Substitutions in an antibody Fv modelled against AP-3 complex subunit mu

The target was AP-3 complex subunit mu (apm3) from Schizosaccharomyces pombe.

Target sequence: TNEFFIHVLERVSAVYQPNGKLAFGTVKSDMECKCQISGMPLLLLSLRPGTKLGNVRFHQSVNLKRWKQHPDQIEFIPPDGKFTLASFQTDFATQKSLPVVVEAKNKLDGRFEVRIRNTGKKSVENLKILITIPQALKSVTVTEGNYIFRASKYTHMEEGILEWSVKKLAWTSPALVLTGFLAPLKKDANSTEESSSYSKLEHLDLQYKLQGSTLHNFKVESLKMLNHPDKKSYKGVKHTIIAQNVSFR

Starting Fv, with VH and VL each numbered sequentially: VH: EVQLVQSGAEVKKPGATVKISCKVSGYTFEDHYIHWVQQAPGKGLEWMGRINPHSGGTNYNQKFQDKATITADKSTDTAYMELSSLRSEDTAVYFCATEIRYNWWYAFDIWGQGTLVTVSS VL: DIQMTQSPSSVSASVGDRVTITCKASQGIDSYVAWYQQKPGKAPKLLIYAASYLQSGVPSRFSGSGSGTDFTLTISSLQPEDFATYYCQQYEDYTFGGGTKVEIK

The predicted pose of the binder on its target:
């Protein structure tokens, strides 16, 4: 086999406002490669012209002189097998956003509701929704998936993190719903004055994977073998978004 | 579609009582606070009080504590505010508004159209 | 009660101008502030909640900032439909600022 594989892993940190607007977002990316080309190939990887790689760190085999002169070209002699060719940071490309949207509501009887849906065109995998629960949790129901409540070990207030796990959220699926009920805080039963029996749920966090999509304009254009121009090799390029520090608040 | 529809304008004499209604549709009445806001002619907005329609519990601005009584009727999805011992300075537009929790945060998102109460001798 | 001191009381501006309205709370209120727009004869309309979050359907020329005691509403490029009165409100105990009338110059 004379093959070279590139897997671009995009690890995303983002904060979304309740109206769905992105407040902050960064992407930390790794080019994970696997070399199955025999000999000592001298490779030239060309990127889309105008690509900017922030805070880039290269594998020791990369010709840094060429990179400085041509910042869309990466020249290197790969080791056999798996290695990381580059690690870098980018911002979200213009008008790009993550596809999972969350709506949440609190009711005056202690009920809360979290709705999630996939606005993209590809399925989302290994979805986890982490909800900070500020007081005792009476019950939870979900339309799909599983949940577990992890109580805080540092308080006596029965607070903790409610983790809702969904293996796959297809883009054609209806919204998924988690409904929960908080136990009320103690209040004077003889008072006509309103007092809050329920603390607010102020934010939640998401984790998931999304194959075949990207949040930046990065693209591999070509791969050439400079020291053996008559020798052909096959390349494969795969993109994966790993949403891991995404919050809605 | 969420709507708060208030009762019509009222003309009252000093010393009278008026009861303004605020009918809710488009959401479950017991799920959100109902607030009342006064706007005197040519003046700013002033918060009067709120009710929890689920529990019946109320809170009042101290200024209006002896003037206003806020109630809710779960069977008709309607909140009420009664103003007693009306005086000319009570002439104002009165709004109801719902406090809807928008993705963990709240504000007065939906307002009634307002009810003008005119107190004249 | 938490007092909200809103300034200026009025501003005269032209279409395209940048308009800045401020509110100062008498004590710290974190980010628990909303901004409303009111046109004559109409109910107030929510623009900004939680000091900086834009309500759905509100144009992006509106923005809010601040935390603690000092809060600002900014209209980046005033449009003809923006001539109105604007109110801040803190929602610890729901007091409103005195209002700012934005008028055509």
């Amino acid at each position: 086999t004379n093959e070279f594989f590139i897997h671009v892993l995009e690890r995303v940190s983002a904060v979304y406002q309740p109206n769905g607007k992105l407040a902050f977002g960064t992407v930390k990316s790794d080019m994970e490669c696997k070399c199955q080309i025999s000999g000592m190939p001298l490779l030239l990887l060309s990127l889309r012209p105008g690509t900017k790689l922030g805070n880039v760190r290269f594998h020791q085999s990369v010709n840094l002189k060429r990179w400085k002169q041509h910042p869309d070209q990466i020249e290197f002699i790969p080791p056999d097998g798996k290695f990381t060719l580059a690690s870098f940071q980018t911002d979200f490309a213009t008008q790009k956003s993550l596809p999972v949207v969350v709506e949440a509501k609190n009711k005056l009887d202690g009920r809360f509701e979290v709705r999630i849906r996939n606005t993209g065109k590809k399925s989302v995998e290994n979805l986890k929704i982490l909800i900070t629960i500020p007081q005792a949790l009476k019950s939870v129901t979900v339309t799909e998936g599983n949940y577990i409540f992890r109580a805080s070990k540092y308080t006596h207030m029965e607070e903790g993190i409610l983790e809702w796990s969904v293996k796959k959220l297809a883009w054609t699926s209806p919204a998924l719903v988690l409904t929960g009920f908080l136990a009320p805080l103690k209040k004077d039963a003889n008072s006509t004055e309103e007092s809050s029996s329920y603390s607010k749920l102020e934010h939640l966090d998401l984790q998931y994977k999304l194959q075949g999509s990207t949040l930046h304009n990065f693209k591999v254009e070509s791969l050439k073998m400079l020291n053996h121009p008559d020798k052909k090799s096959y390349k494969g390029v795969k993109h994966t978004i790993i949403a891991q520090n995404v919050s809605f608040r | 579609e969420v709507q708060l529809v208030q009762s019509g304008a009222e003309v009252k004499k000093p010393g009278a009582t008026v009861k303004i209604s605020c009918k809710v549709s488009g959401y479950t009445f017991e799920d959100h606070y109902i607030h009342w806001v006064q706007q005197a002619p040519g003046k700013g907005l002033e918060w009067m009080g709120r009710i929890n329609p689920h529990s019946g519990g109320t809170n009042y601005n101290q200024k209006f504590q002896d003037k206003a009584t806020i109630t809710a009727d779960k069977s008709t999805d309607t909140a009420y505010m009664e103003l007693s011992s009306l005086r000319s300075e009570d002439t104002a537009v009165y709004f109801c508004a719902t406090e809807i929790r928008y993705n963990w945060w709240y504000a007065f998102d939906i307002w009634g159209q307002g009810t003008l109460v005119t107190v004249s001798s | 009660d938490i007092q909200m001191t809103q300034s200026p009381s009025s501003v005269s501006a032209s279409v395209g101008d940048r308009v800045t309205i401020t509110c100062k709370a008498s004590q710290g209120i974190d980010s628990y502030v909303a901004w409303y727009q009111q046109k004559p004869g109409k109910a107030p309309k929510l623009l900004i909640y939680a000091a900086s979050y834009l309500q759905s359907g509100v144009p992006s020329r509106f923005s809010g900032s601040g935390s603690g005691t000092d809060f600002t509403l900014t209209i980046s490029s005033l449009q003809p439909e923006d001539f109105a009165t604007y109110y801040c409100q803190q929602y610890e105990d729901y007091t409103f600022g005195g209002g700012t009338k934005v008028e055509i110059k």

All structures and outcomes described here were computed predictions, and none was measured in an experiment.

The first round tested VH Y102E in CDR-H3, where Tyr102 only grazed target Pro18 and Ala104. Compared with the starting design, the variant ranked far lower for predicted binding and was dropped. It could not be placed on the target with confidence. The tyrosine's sparse contacts did not explain so large a loss, although its ring may have supported the loop, or a negative charge may have been poorly tolerated.

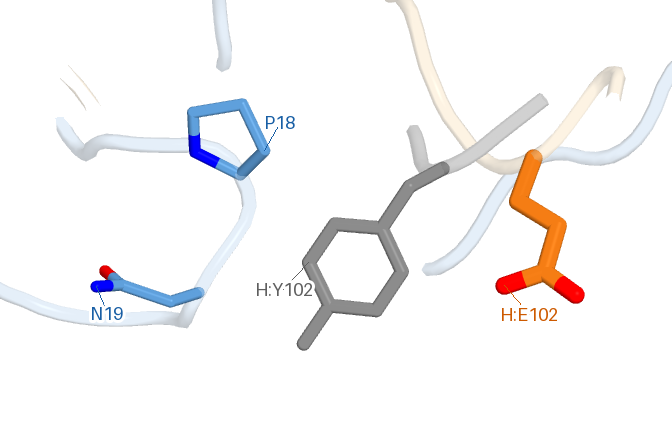
VH Y102E near target Pro18 and Asn19, with the old side chain in gray, the new one in orange and target residues in blue. Only one of the repeated predictions is pictured each time, with dashes for its possible hydrogen bonds; some don't hold up in repeat predictions, and the text doesn't count them.

Round 2 made VH H32A in CDR-H1, removing an imidazole that brushed target Asn106 and Leu108. Following this substitution, the modelled complex was probably less stable, and His32 was retained. Ala32 kept only faint contact with Leu108, while VH Arg101 gained contact with that residue and VH Tyr102 with target Glu103. The loss, if real, suggested that side-chain bulk was useful here.

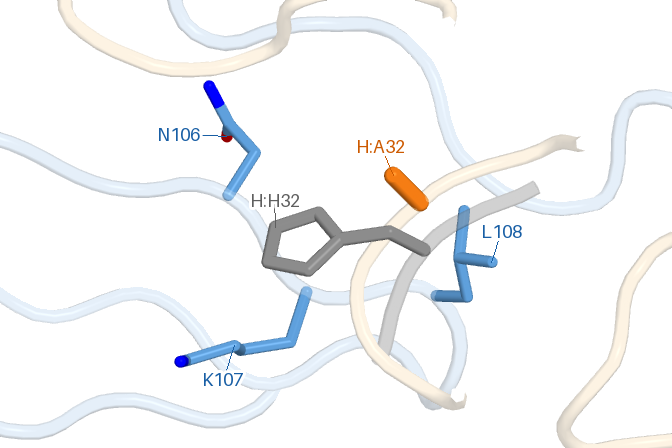
VH H32A beside target Asn106, Lys107 and Leu108.

Round 3 introduced VH W105K in CDR-H3. Trp105 had rested against target Pro18 and hydrogen-bonded to the backbone of target Arg249. The substitution appeared inconsequential for predicted binding and was not kept. Lys105 found no stable partner, but VH Arg101 gained a backbone hydrogen bond with target Asn106, and VH Tyr102 met target Lys105. These gains may have offset the contacts lost here and elsewhere.

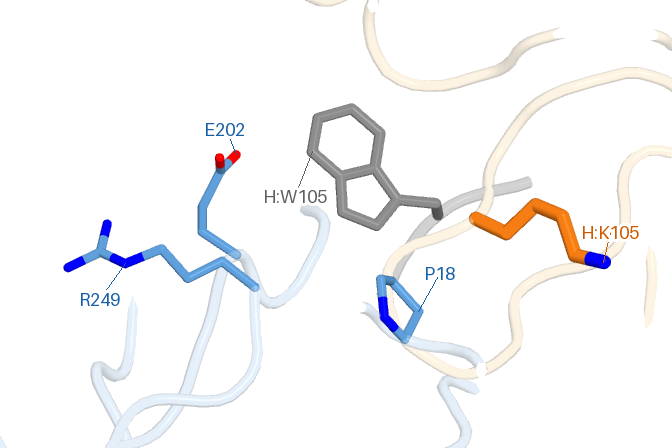
VH W105K with target Pro18, Glu202 and Arg249.

Round 4 tested VH H32Y, again replacing the histidine that lay loosely against target Asn106 and Leu108. For this variant, the predicted strength of binding grew slightly, and it became the working design. Tyr32 packed against target Lys107, and the backbone of VH Asn103 gained a hydrogen bond to target Asn106, although VH Tyr106 left target Lys200. The larger ring plausibly offered a surface for the aliphatic stretch of Lys107.

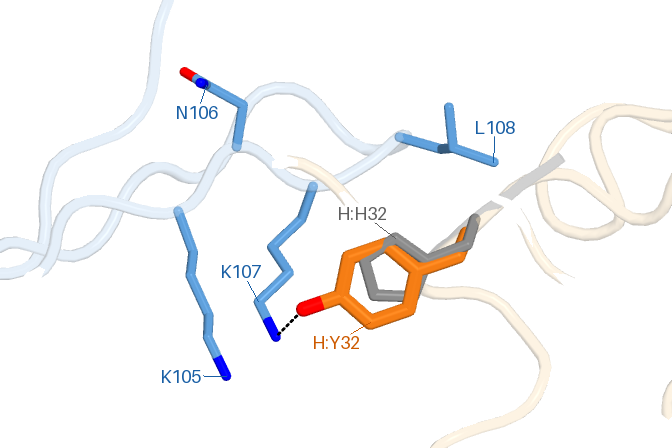
VH H32Y alongside target Lys105, Asn106, Lys107 and Leu108.

Round 5 made VL Y49E, at a framework tyrosine then in marginal contact with target Pro18. The variant was predicted to bind far less avidly than the working design and was discarded. No reliable binding arrangement emerged, so the contacts offered little explanation. A tyrosine at this position often supports CDR-H3, a role that a charged glutamate might fill poorly.

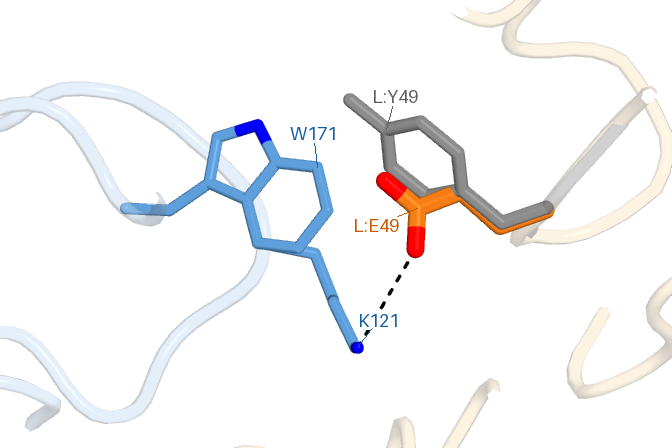
VL Y49E with target Lys121 and Trp171, the previous binder superimposed on the variant's pose.

Round 6 tested VH N103M in CDR-H3. Asn103 had contacted target Pro18 and Ala104, with hydrogen bonds to the Ala104 backbone and to target Asn106. Benchmarked against the working design, the variant ranked about equally for predicted binding and was not adopted. Met103 kept the backbone pairing with Ala104 and reached target Leu201, Glu202 and Leu204. VH Trp104, however, moved from target Leu201, Glu202 and His203 to Pro18, so the methionine may merely have taken over its neighbour's role.

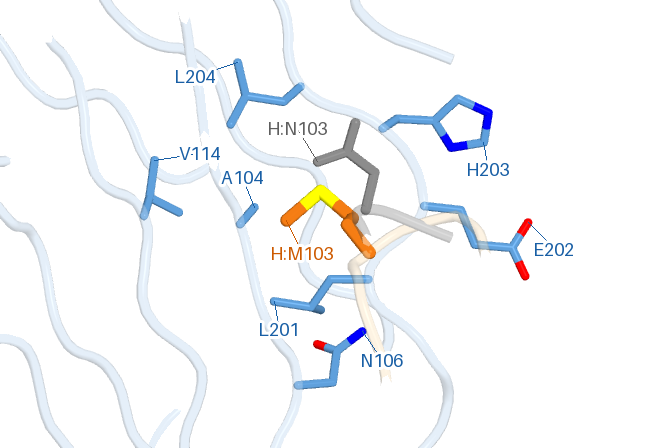
VH N103M among target Ala104, Asn106, Val114 and Leu201 to Leu204.

Round 7 introduced VH D31N in CDR-H1. Asp31 had formed salt bridges with target Lys107 and Arg111 and a backbone hydrogen bond with target Leu108. After the substitution, the complex was predicted to be far less stable, and Asp31 stayed. The variant had no well-defined position on the target. Because asparagine is similar in size but neutral, the result pointed to a need for negative charge opposite these basic residues.

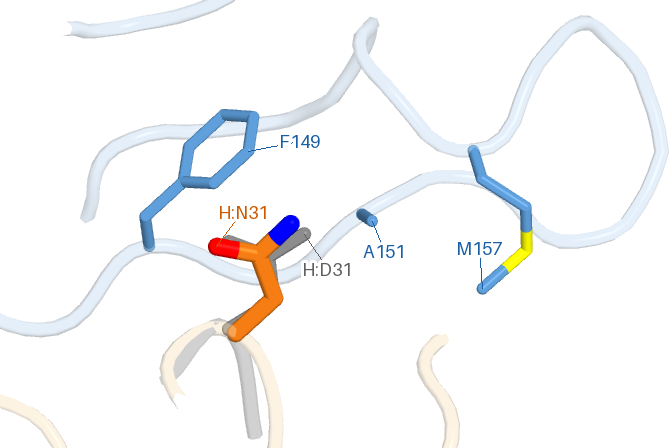
VH D31N with target Phe149, Ala151 and Met157, the previous binder superimposed on the variant's pose.

Round 8 made VH N103L, replacing the asparagine that engaged target Pro18, Ala104 and Asn106. The substitution appeared to matter little for computed binding, and the working design was unchanged. Leu103 paired with the backbones of target Ala104 and Leu201 and lay against both residues and Leu204. VH Trp104 again gave up Leu201 and gained Pro18, which suggested another roughly even exchange.

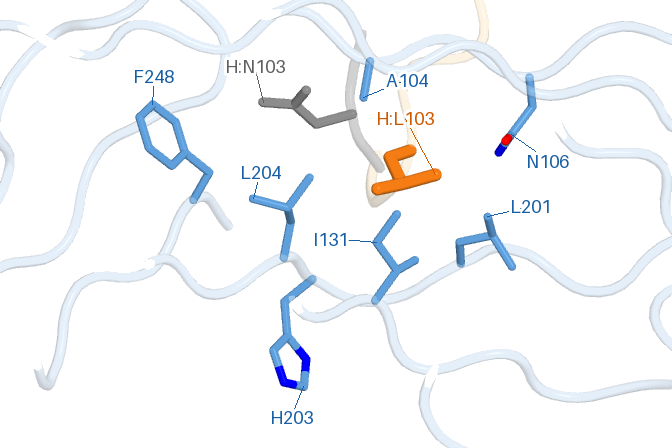
VH N103L among target Ala104, Asn106, Ile131, Leu201, His203, Leu204 and Phe248.

Round 9 tested VH N103F at the same asparagine, with its contacts to target Pro18, Ala104 and Asn106. The modelled strength of binding grew, and the substitution was carried forward with VH H32Y. Phe103 preserved the backbone bond to Ala104 and reached the hydrophobic target residues Phe112, Val114, Ile131 and Leu201, as well as Lys105, Asn106 and Glu202. VH Ile100 also gained contact with target Lys105. VH Trp104 shifted much as it had with methionine, so the benefit probably came from the ring filling a pocket more completely than either aliphatic side chain.

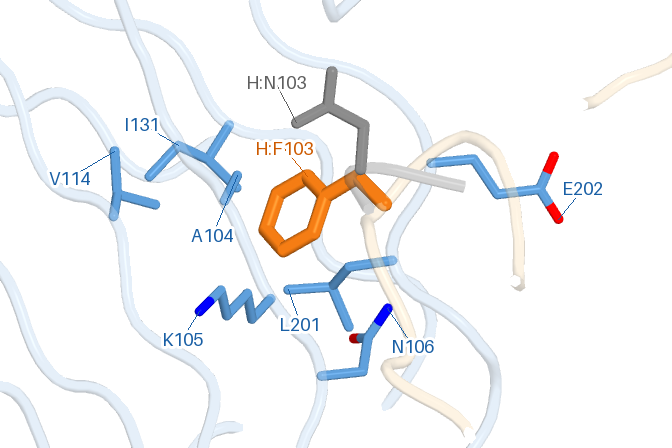
VH N103F among target Ala104, Lys105, Asn106, Val114, Ile131, Leu201 and Glu202.

Round 10 combined VH G57A in CDR-H2 with VL Y32D in CDR-L1. The glycine had lightly touched target Glu194, and the tyrosine had skimmed target Lys200 and Glu202. The variant was expected to bind less avidly than the working design, and neither substitution was kept. VL Asp32 made no lasting contact. VH Ala57, Tyr33, Arg50 and Asn59 engaged target Glu193, and Tyr33 lost its hold on Glu194. Either this shift or the new acid near Glu202 could have been responsible, as the substitutions were not tested separately.

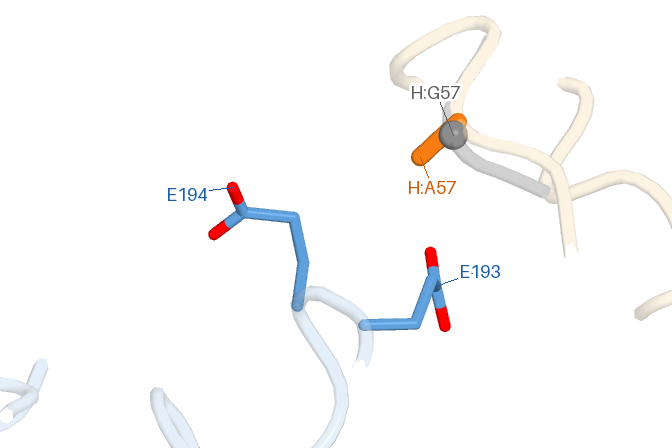
VH G57A beside target Glu193 and Glu194.

Round 11 made VH W105Y, at a tryptophan whose only steady partner was now target Pro18. Set against the working design, the variant ranked about the same for predicted binding and was not retained. Tyr105 rested on the same proline, while VL Tyr32 gained target Lys200 and VH Tyr32 lost target Lys107. Together with the lysine result, this implied that the indole was dispensable.

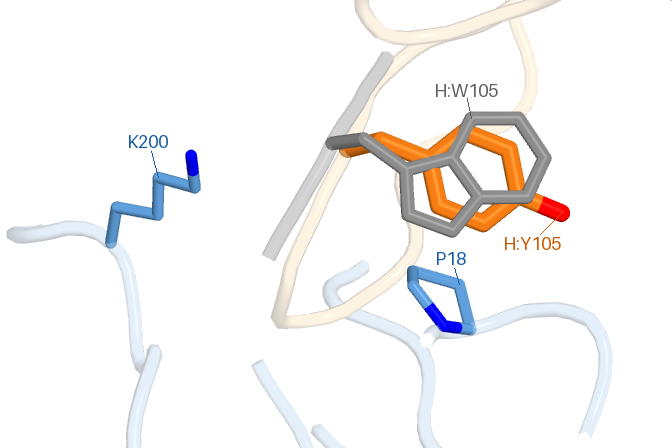
VH W105Y with target Pro18 and Lys200.

Round 12 paired VH R101G with VH W105R in CDR-H3. Arg101 had lain against target Asn106 and bonded to its backbone, and Trp105 had contacted target Pro18. Following these substitutions, the modelled complex was slightly more stable, and both entered the working design. Gly101 kept the backbone pairing and added a hydrogen bond to Asn106. The backbones of VH Arg105 and Tyr102 bonded to target Lys200, and VH Tyr106 bonded to target Glu202. The loop may have settled more closely on the target, but neither substitution could be credited alone.

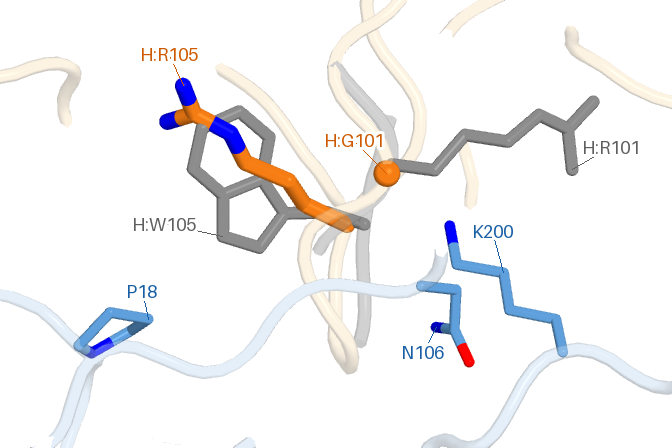
VH R101G and W105R with target Pro18, Asn106 and Lys200.

Round 13 tested VH R50Y in CDR-H2, where Arg50 made only glancing contact with target Glu194. The substitution appeared detrimental to predicted binding and was set aside. Tyr50 and VH Asn59 hydrogen-bonded to target Glu193, while VH Tyr33 and Asn52 lost their bonds to Glu194. The new bonds apparently did not compensate, and removing a positive charge near an acidic loop may have added to the cost.

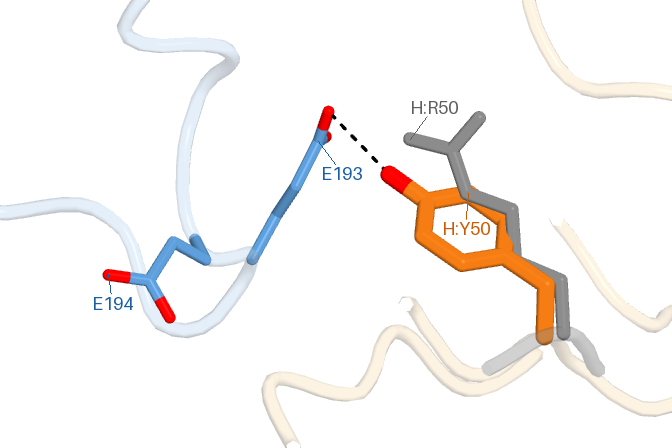
VH R50Y beside target Glu193 and Glu194.

Round 14 introduced VH G57Y at the glycine bordering target Glu194. The variant was predicted to bind less avidly than the working design, and Gly57 remained. Tyr57 packed against target Glu193 and Glu194 and bonded to the Glu194 backbone, but VH Tyr33 and Asn52 lost contacts with that residue. A side chain here seemed to disturb the surrounding network, consistent with the alanine-containing variant.

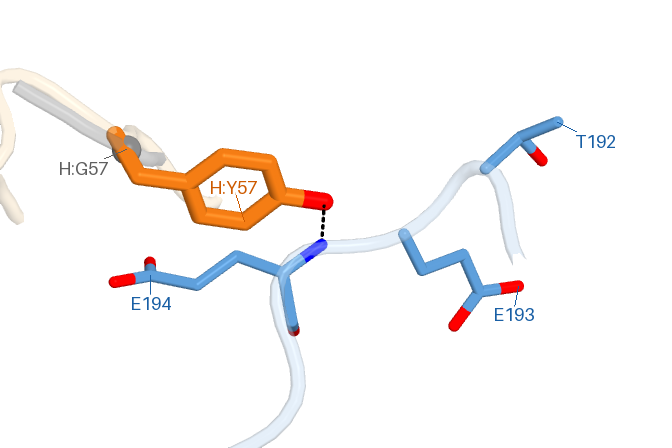
VH G57Y beside target Thr192, Glu193 and Glu194.

The best design overall was that of round 12, carrying VH H32Y, R101G, N103F and W105R. It ranked far above the start for predicted binding, and its interface was modelled with moderate confidence.

Final Fv: VH: EVQLVQSGAEVKKPGATVKISCKVSGYTFEDYYIHWVQQAPGKGLEWMGRINPHSGGTNYNQKFQDKATITADKSTDTAYMELSSLRSEDTAVYFCATEIGYFWRYAFDIWGQGTLVTVSS VL: DIQMTQSPSSVSASVGDRVTITCKASQGIDSYVAWYQQKPGKAPKLLIYAASYLQSGVPSRFSGSGSGTDFTLTISSLQPEDFATYYCQQYEDYTFGGGTKVEIK

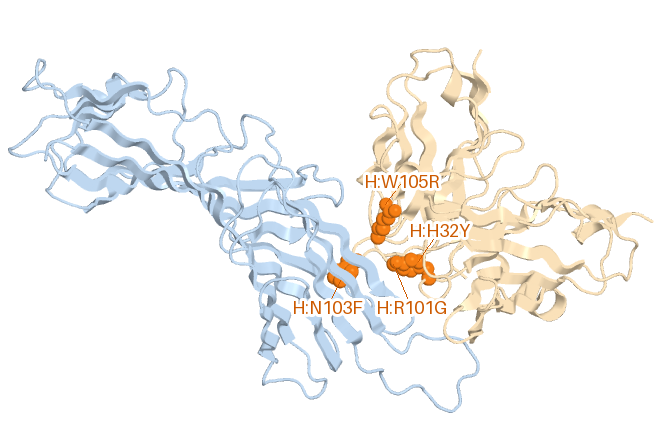
The whole final complex, with the target in pale blue, the binder in pale orange and side chains that differ from the start as orange spheres.

Overall, the predictions favored an interface carried mainly by VH. They called for an acidic residue at VH 31, facing target Lys107 and Arg111, and an aromatic ring at VH 103, reaching target Phe112, Val114 and Leu201 while its backbone paired with target Ala104. Beside it, VH Trp104 covered target Pro18, Phe248 and Arg249, although this position was never varied. The predictions also favored keeping the hydrogen bonds from VH Tyr33 and Asn52 to target Glu194, with arginine at VH 50 and glycine at VH 57. Tyrosine at VH 32 and the VH Gly101 and Arg105 pair brought small gains, and VH 105 tolerated both aromatic and basic side chains. The changes to avoid were neutralizing VH Asp31, replacing VH Tyr102 or VL Tyr49 with glutamate, and altering CDR-H2 in ways that gained target Glu193 at the expense of the network around Glu194.